# Editing a minibinder against a bacterial phage tail protein

Target, a phage tail protein from bacteria: MGVIGTFGTLPFVCSSAFVLTFDGLSRELSVRWAQHDVIGAKPVMEYIGPDLASISMTIRFDSTLGLAPLLGLKKLKGMLEDGTARALIIGGEYFGRFIMESVSEERRHHTGFGVCQVAEAKISLKECGGTSLWHELQSLL

Starting binder: SSKKKKKAMKKIMKKIKRAIKKGASRKELLEMLAEFIIELQENGFTDDEVDAIAEFGIRLINKLS

Predicted structure:
């Protein structure tokens, strides 16, 4: 099986029999600075530290590729609404822990019985710091 | 349960240590962790349990590799 990553329990898989991938992954990184005004001079900048990352991506569910679009959309809605931070691992890279902030979905190509055959979902993720297991990890070391 | 979660953490720890001994790269270790996470999903672990085990695995990879 060609697993390329996960977002929590949502797998990203590419194989000859099954495809669940994403398109258009965008990551915005930023840092925080404090500006200190100086009378009669340009301000002085103080570096504070990195800010929380934002990630967006588009996920495609296609029933002709063995995916159930309405079930896929239902899973994304559940992930959005439970507010749980999840690990994002893609292509052997750990991006961090993220919460899902929004989902924008588009349903396409319905059968003669109204069953959705293709759906796309634009999801927005925000990095979430901290972990409940940090103390447990330290105790194992 | 707490016991099930600890068993999974021990399992992934053994997999990571064995892979490091065989010369696995950081990329290979993270790919192995991703595959293990999918196994957990298939065995009925909740999202909270999977996140905890994934974070444990990532921290362990960072420490040992």
């Amino acid at each position: 099986m060609g697993v390329i990553g996960t977002f929590g329990t949502l797998p990203f898989v590419c194989s000859s029999a099954f495809v669940l991938t994403f398109d258009g992954l965008s990551r915005e990184l930023s840092v925080r600075w404090a500006q200190h005004d100086v009378i009669g001079a340009k301000p002085v900048m103080e570096y504070i530290g990195p800010d929380l990352a934002s990630i967006s991506m588009t996920i495609r569910f296609d029933s002709t590729l063995g995916l159930a679009p309405l079930l896929g959309l239902k899973k994304l809605k559940g992930m959005l609404e439970d507010g749980t931070a999840r690990a994002l691992i893609i292509g052997g890279e750990y991006f961090g822990r993220f919460i899902m902030e929004s989902v924008s979905e588009e349903r396409r190509h319905h059968t003669g019985f109204g069953v959705c055959q293709v759906a796309e979902a634009k999801i927005s993720l925000k990095e979430c710091g901290g972990t409940s297991l940090w103390h447990e990890l330290q105790s194992l070391l | 349960s707490s016991k099930k979660k600890k068993k999974a953490m021990k399992k992934i720890m053994k997999k990571i240590k064995r892979a490091i001994k065989k010369g696995a790269s950081r990329k290979e270790l993270l790919e192995m962790l991703a595959e293990f996470i999918i196994e957990l999903q298939e065995n009925g672990f909740t999202d909270d349990e999977v996140d905890a085990i994934a974070e444990f695995g990532i921290r362990l990879i960072n420490k040992l590799s």

All structures and effects on binding described here are computed predictions, not laboratory measurements.

## L30→K/E31→R

True or false: the binder edits L30→K/E31→R strengthen predicted binding.

False; it weakens, so the starting design remains the reference, the best design so far. Binder L30 rests against target G92, E93 and Y94, while binder E31 grazes target G91 and G92. The variant cannot be placed reliably, leaving its contacts unknown.

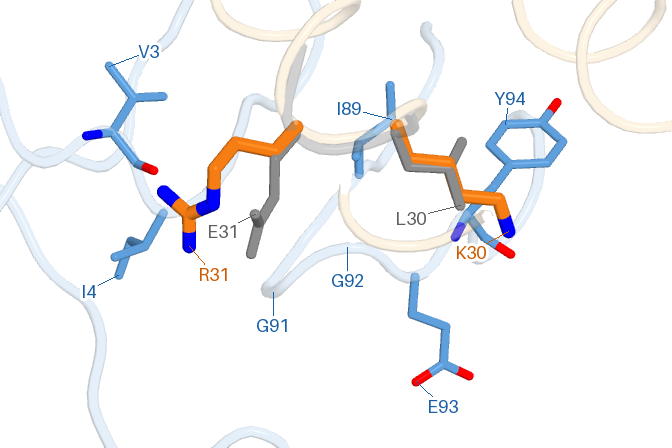
L30→K/E31→R overlaid on the reference pose near target G92, E93 and Y94, with old side chains gray, new ones orange and target residues blue. These views use one predicted model apiece and draw its polar contacts as dashes; the description keeps to bonds found in a majority of the models.

## Q41→I

Is predicted binding impaired by Q41→I?

Not at all; it is greatly enhanced, and this variant becomes the reference. Binder Q41 touches target T9 and hydrogen-bonds to its backbone. Isoleucine gives up that bond but lies against both T9 and P11 of the target, and the pose shifts. A branched nonpolar side chain apparently suits the threonine methyl and proline ring, outweighing contacts lost with target V3, T131 and L140.

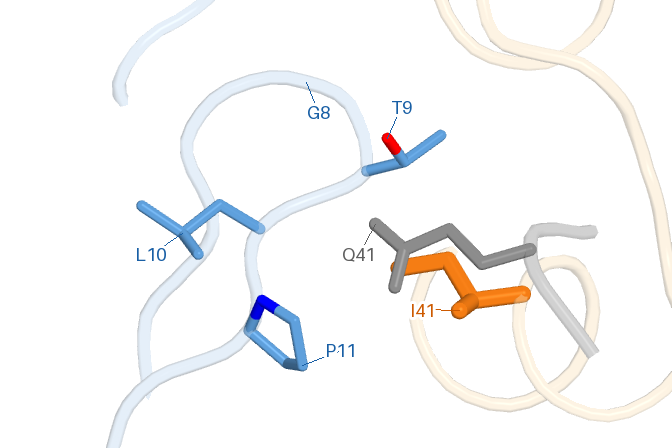
Q41→I beside target T9 and P11.

## K27→N/L30→Y/A52→Y

Relative to the reference, would K27→N/L30→Y/A52→Y be expected to raise or lower binding?

Lower it, most likely. Binder N27 only brushes target G92, where lysine sat closely, and binder Y30 loses leucine's contact with target E93. Binder Y52 newly reaches the target helix at L133, E136, L137 and L140, but its own effect cannot be separated. The reference stays.

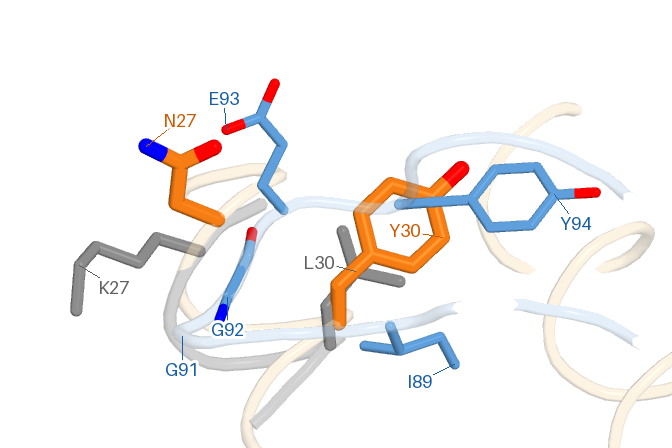
K27→N/L30→Y near target G92, E93 and Y94.

## I37→S

True or false: I37→S strengthens modelled binding.

False; it gets much weaker, and isoleucine stays. Binder I37 covers T6 on a target strand, whereas the small, polar serine makes no lasting contact. Binder I41 also loses target P11, suggesting that these neighbors on the second helix work as one nonpolar patch.

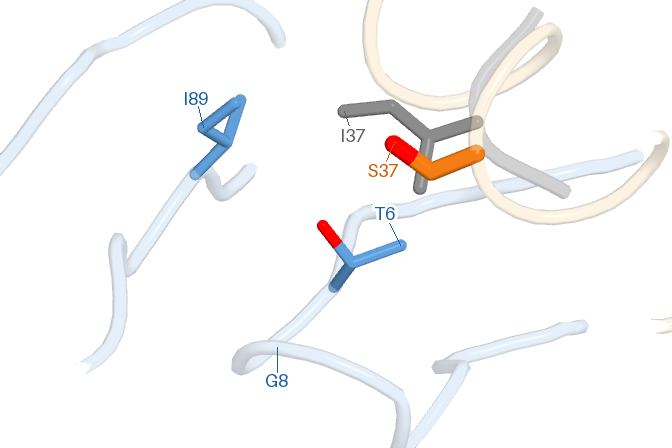
I37→S near target T6, G8 and I89.

## L30→R

Is predicted binding impaired by L30→R?

Yes, severely, so leucine is kept. No dependable bound arrangement emerges with arginine. Together with the lysine variant, this suggests that the surface formed by target G92, E93 and Y94 prefers a compact hydrophobic group to a long, positive one.

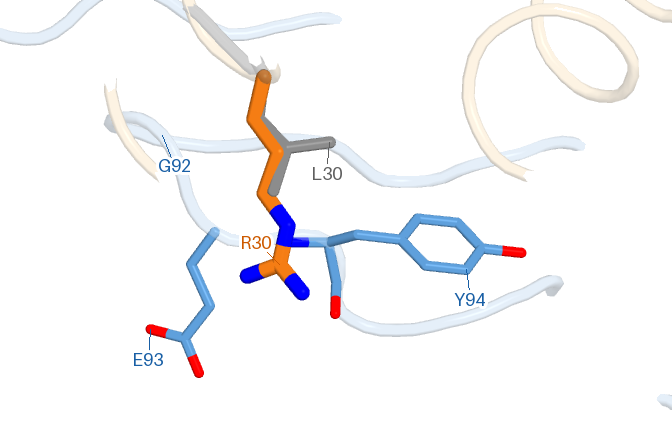
L30→R overlaid on the reference pose beside target G92, E93 and Y94.

## E31→Q/I38→L/A52→S

Would E31→Q/I38→L/A52→S be expected to raise or lower binding?

Neither; it likely stays about level, and the reference stands. Binder position 31 trades contact with target G92 for a hydrogen bond to the target V3 backbone. Binder position 38 keeps target P11 and exchanges I4 and T6 for V3, while binder position 52 remains unengaged. These trades may balance out.

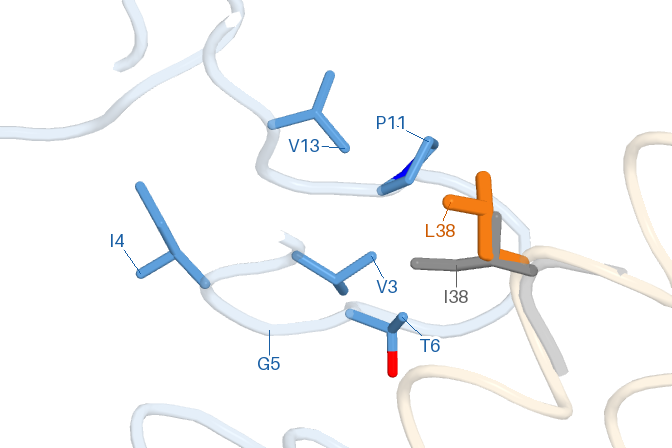
I38→L among target V3, I4, T6 and P11.

## A54→H

True or false: A54→H strengthens predicted binding.

False; it falls sharply, and alanine stays. Binder A54 lightly touches target A87, and the histidine variant has no trustworthy placement. There may simply be no room for a ring here.

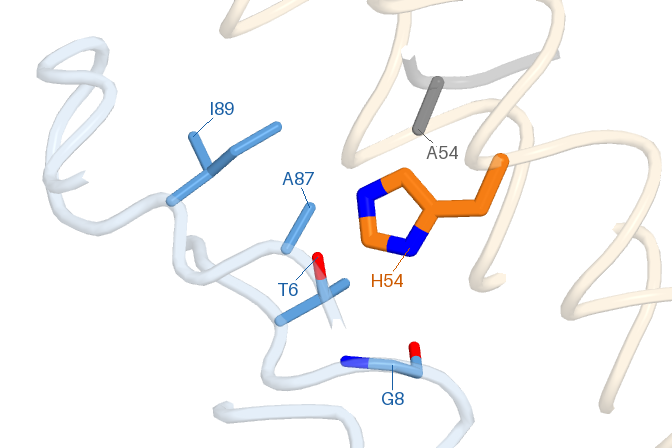
A54→H near target A87 and I89.

## K27→V

Is modelled binding impaired by K27→V?

Yes, heavily, so lysine remains. Binder K27 leans on target G92, but the shorter valine only skims G91 and G92. Binder E31, I41 and D51 also lose their respective links to target G92, P11 and R97. Since asparagine falls short here too, lysine's reach may help seat the binder.

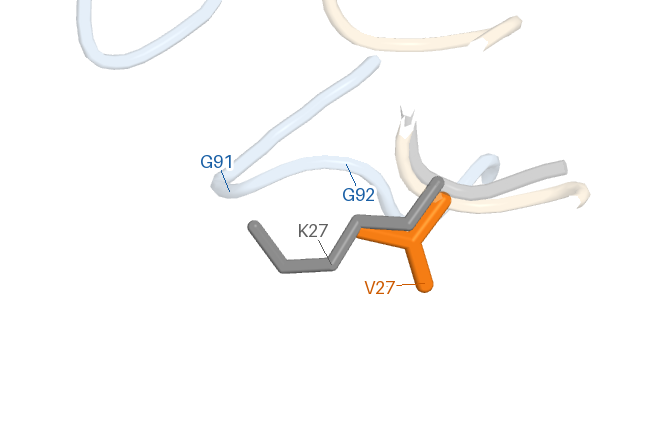
K27→V beside target G91 and G92.

## E35→K/D51→A

Would E35→K/D51→A be expected to raise or lower binding?

Lower it, most likely, and neither edit is kept. Binder K35 meets target I4 more fully than glutamate does, but D51→A removes a salt bridge to target R97. The lost charge pair is a plausible cause, though no variant isolates it.

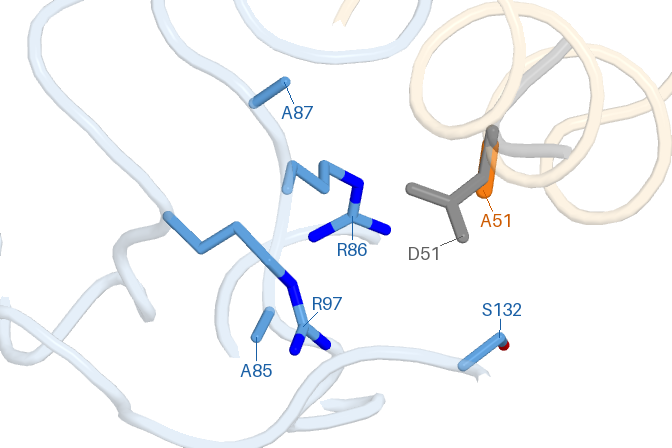
D51→A near target R86 and R97.

## M9→L/M13→R

True or false: M9→L/M13→R strengthens predicted binding.

True, it improves, giving a new reference. Neither methionine on the binder's first helix contacts the target steadily. Binder L9 now grazes target L137 and L141, and binder R13 grazes target L141. Such light contacts do not readily explain the gain.

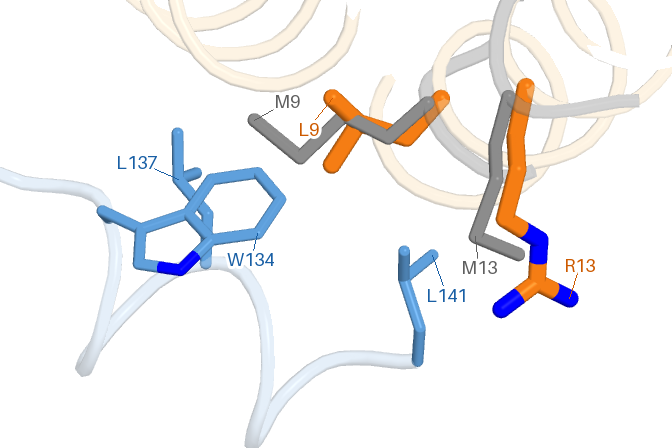
M9→L/M13→R near target W134, L137 and L141.

## A34→V/I37→V/I58→V

Is computed binding impaired by A34→V/I37→V/I58→V?

Yes, greatly, and the reference holds. Binder V34 presses on target G5 and I89, where alanine made only faint contact with the target. Binder positions 37 and 58 each lose a carbon: V37 retreats from target T6, and V58 keeps target Y94 but loses I89. Redistributing bulk may spoil the fit against these strands.

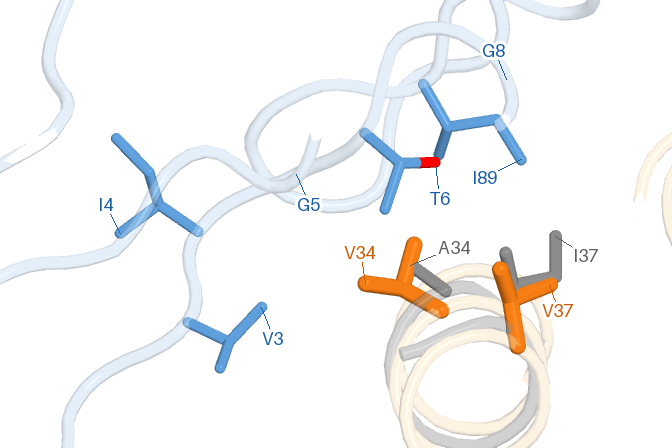
A34→V/I37→V near target G5, T6 and I89.

## I38→V/N43→E/K63→R

Would I38→V/N43→E/K63→R be expected to raise or lower binding?

Raise it, most likely; all three edits enter the reference. Binder position 38 moves from target T6 and P11 to V3 and V13, a good nonpolar match for valine. Binder position 43 has no stable contact before or after, and binder R63 loses lysine's contact with target W134. The valine cluster may help, but the gain belongs to the set.

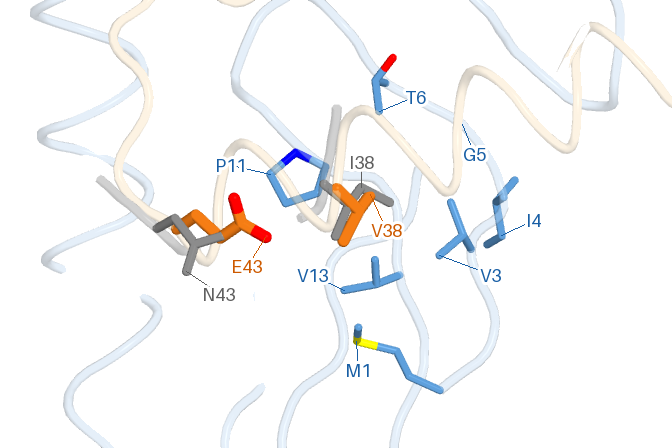
I38→V/N43→E with target V3, T6, P11 and V13.

## S2→L/R59→M

True or false: S2→L/R59→M strengthens modelled binding.

False; it is essentially unchanged, and neither edit is adopted. Binder L2 reaches target L140, which serine does not, while binder M59 loses arginine's contact with target W134. Gain and loss along this target helix may cancel.

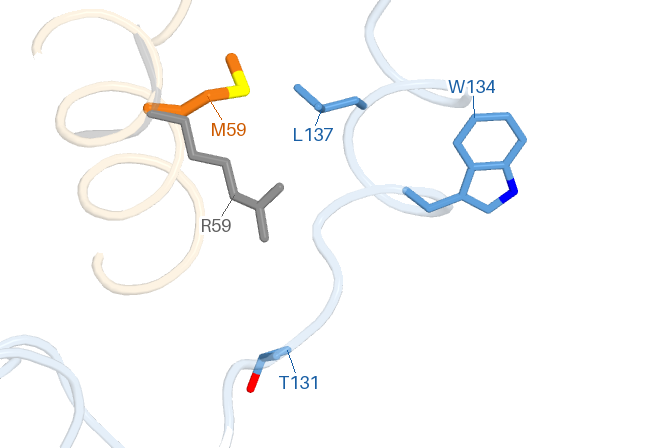
R59→M near target T131, W134 and L137.

## K6→R/E31→D/D47→S

Is predicted binding impaired by K6→R/E31→D/D47→S?

No, it is preserved, and the reference stays. Binder position 6 loses target L140, and binder D31 hydrogen-bonds to the backbone of target G92, which glutamate rests against. Binder S47 gives up aspartate's hydrogen bond to target T9 and salt bridges to K75 and R86. Those bonds may be worth less than they appear, perhaps because the nearby target D82 repels aspartate, or another edit may compensate.

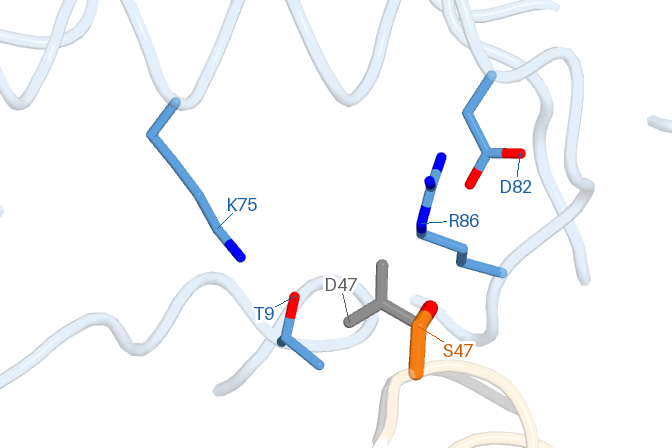
D47→S near target T9, K75, D82 and R86.

## A34→V

Would A34→V alone be expected to raise or lower binding?

Lower it, most likely, so alanine stays. Valine turns light touches on target V3, G5 and I89 into close contacts, yet binder E31, L33 and E35 lose target G92, I89 and V3, respectively. The extra bulk seems to wedge its neighbors away.

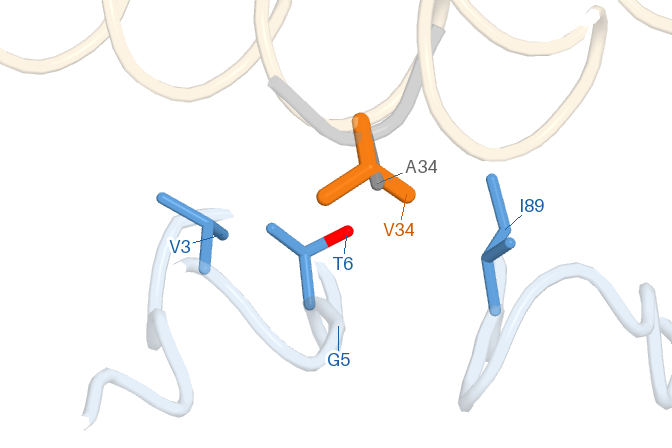
A34→V among target V3, G5, T6 and I89.

## E31→Y/I41→L/E55→K

True or false: E31→Y/I41→L/E55→K strengthens predicted binding.

False; it gets weaker, and the edits are dropped. Binder Y31 spreads from target G92 onto I4 and G91, and binder L41 retains target T9 and P11. E55→K, however, replaces a salt bridge to target R97 with adjacent positive charges, a likely penalty. Binder F56 and R59 also lose their hold on the target helix.

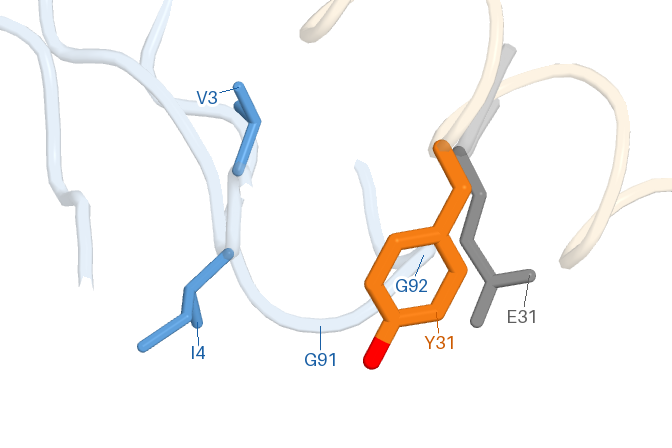
E31→Y near target I4, G91 and G92.

## What this target wants

The best design carries M9→L/M13→R/I38→V/Q41→I/N43→E/K63→R and is predicted to bind far better than the start.

Its sequence: SSKKKKKALKKIRKKIKRAIKKGASRKELLEMLAEFIVELIEEGFTDDEVDAIAEFGIRLINRLS

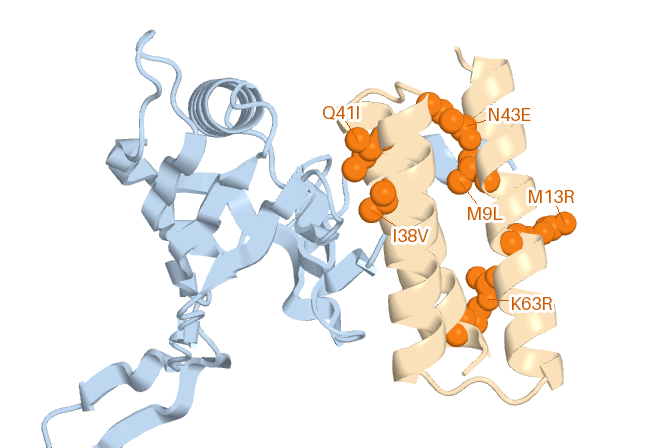
The final complex, with the target pale blue, the binder pale orange and side chains that differ from the start as orange spheres.

The predictions favor aliphatic side chains against the target's strands: binder L30 on target G92 to Y94, I37 on target T6, V38 on target V3 and V13, and I41 on target T9 and P11. They also favor a long lysine at binder position 27 and small alanines at 34 and 54. Combined edits suggest keeping binder D51 and E55 acidic, opposite target R97. Binder L9, F56 and R59 cover the target helix, though their separate contributions are untested.

The modelled liabilities in the binder are positive charge at 30 and probably 55, shorter side chains at 27 and 37, and added bulk at 34 and 54.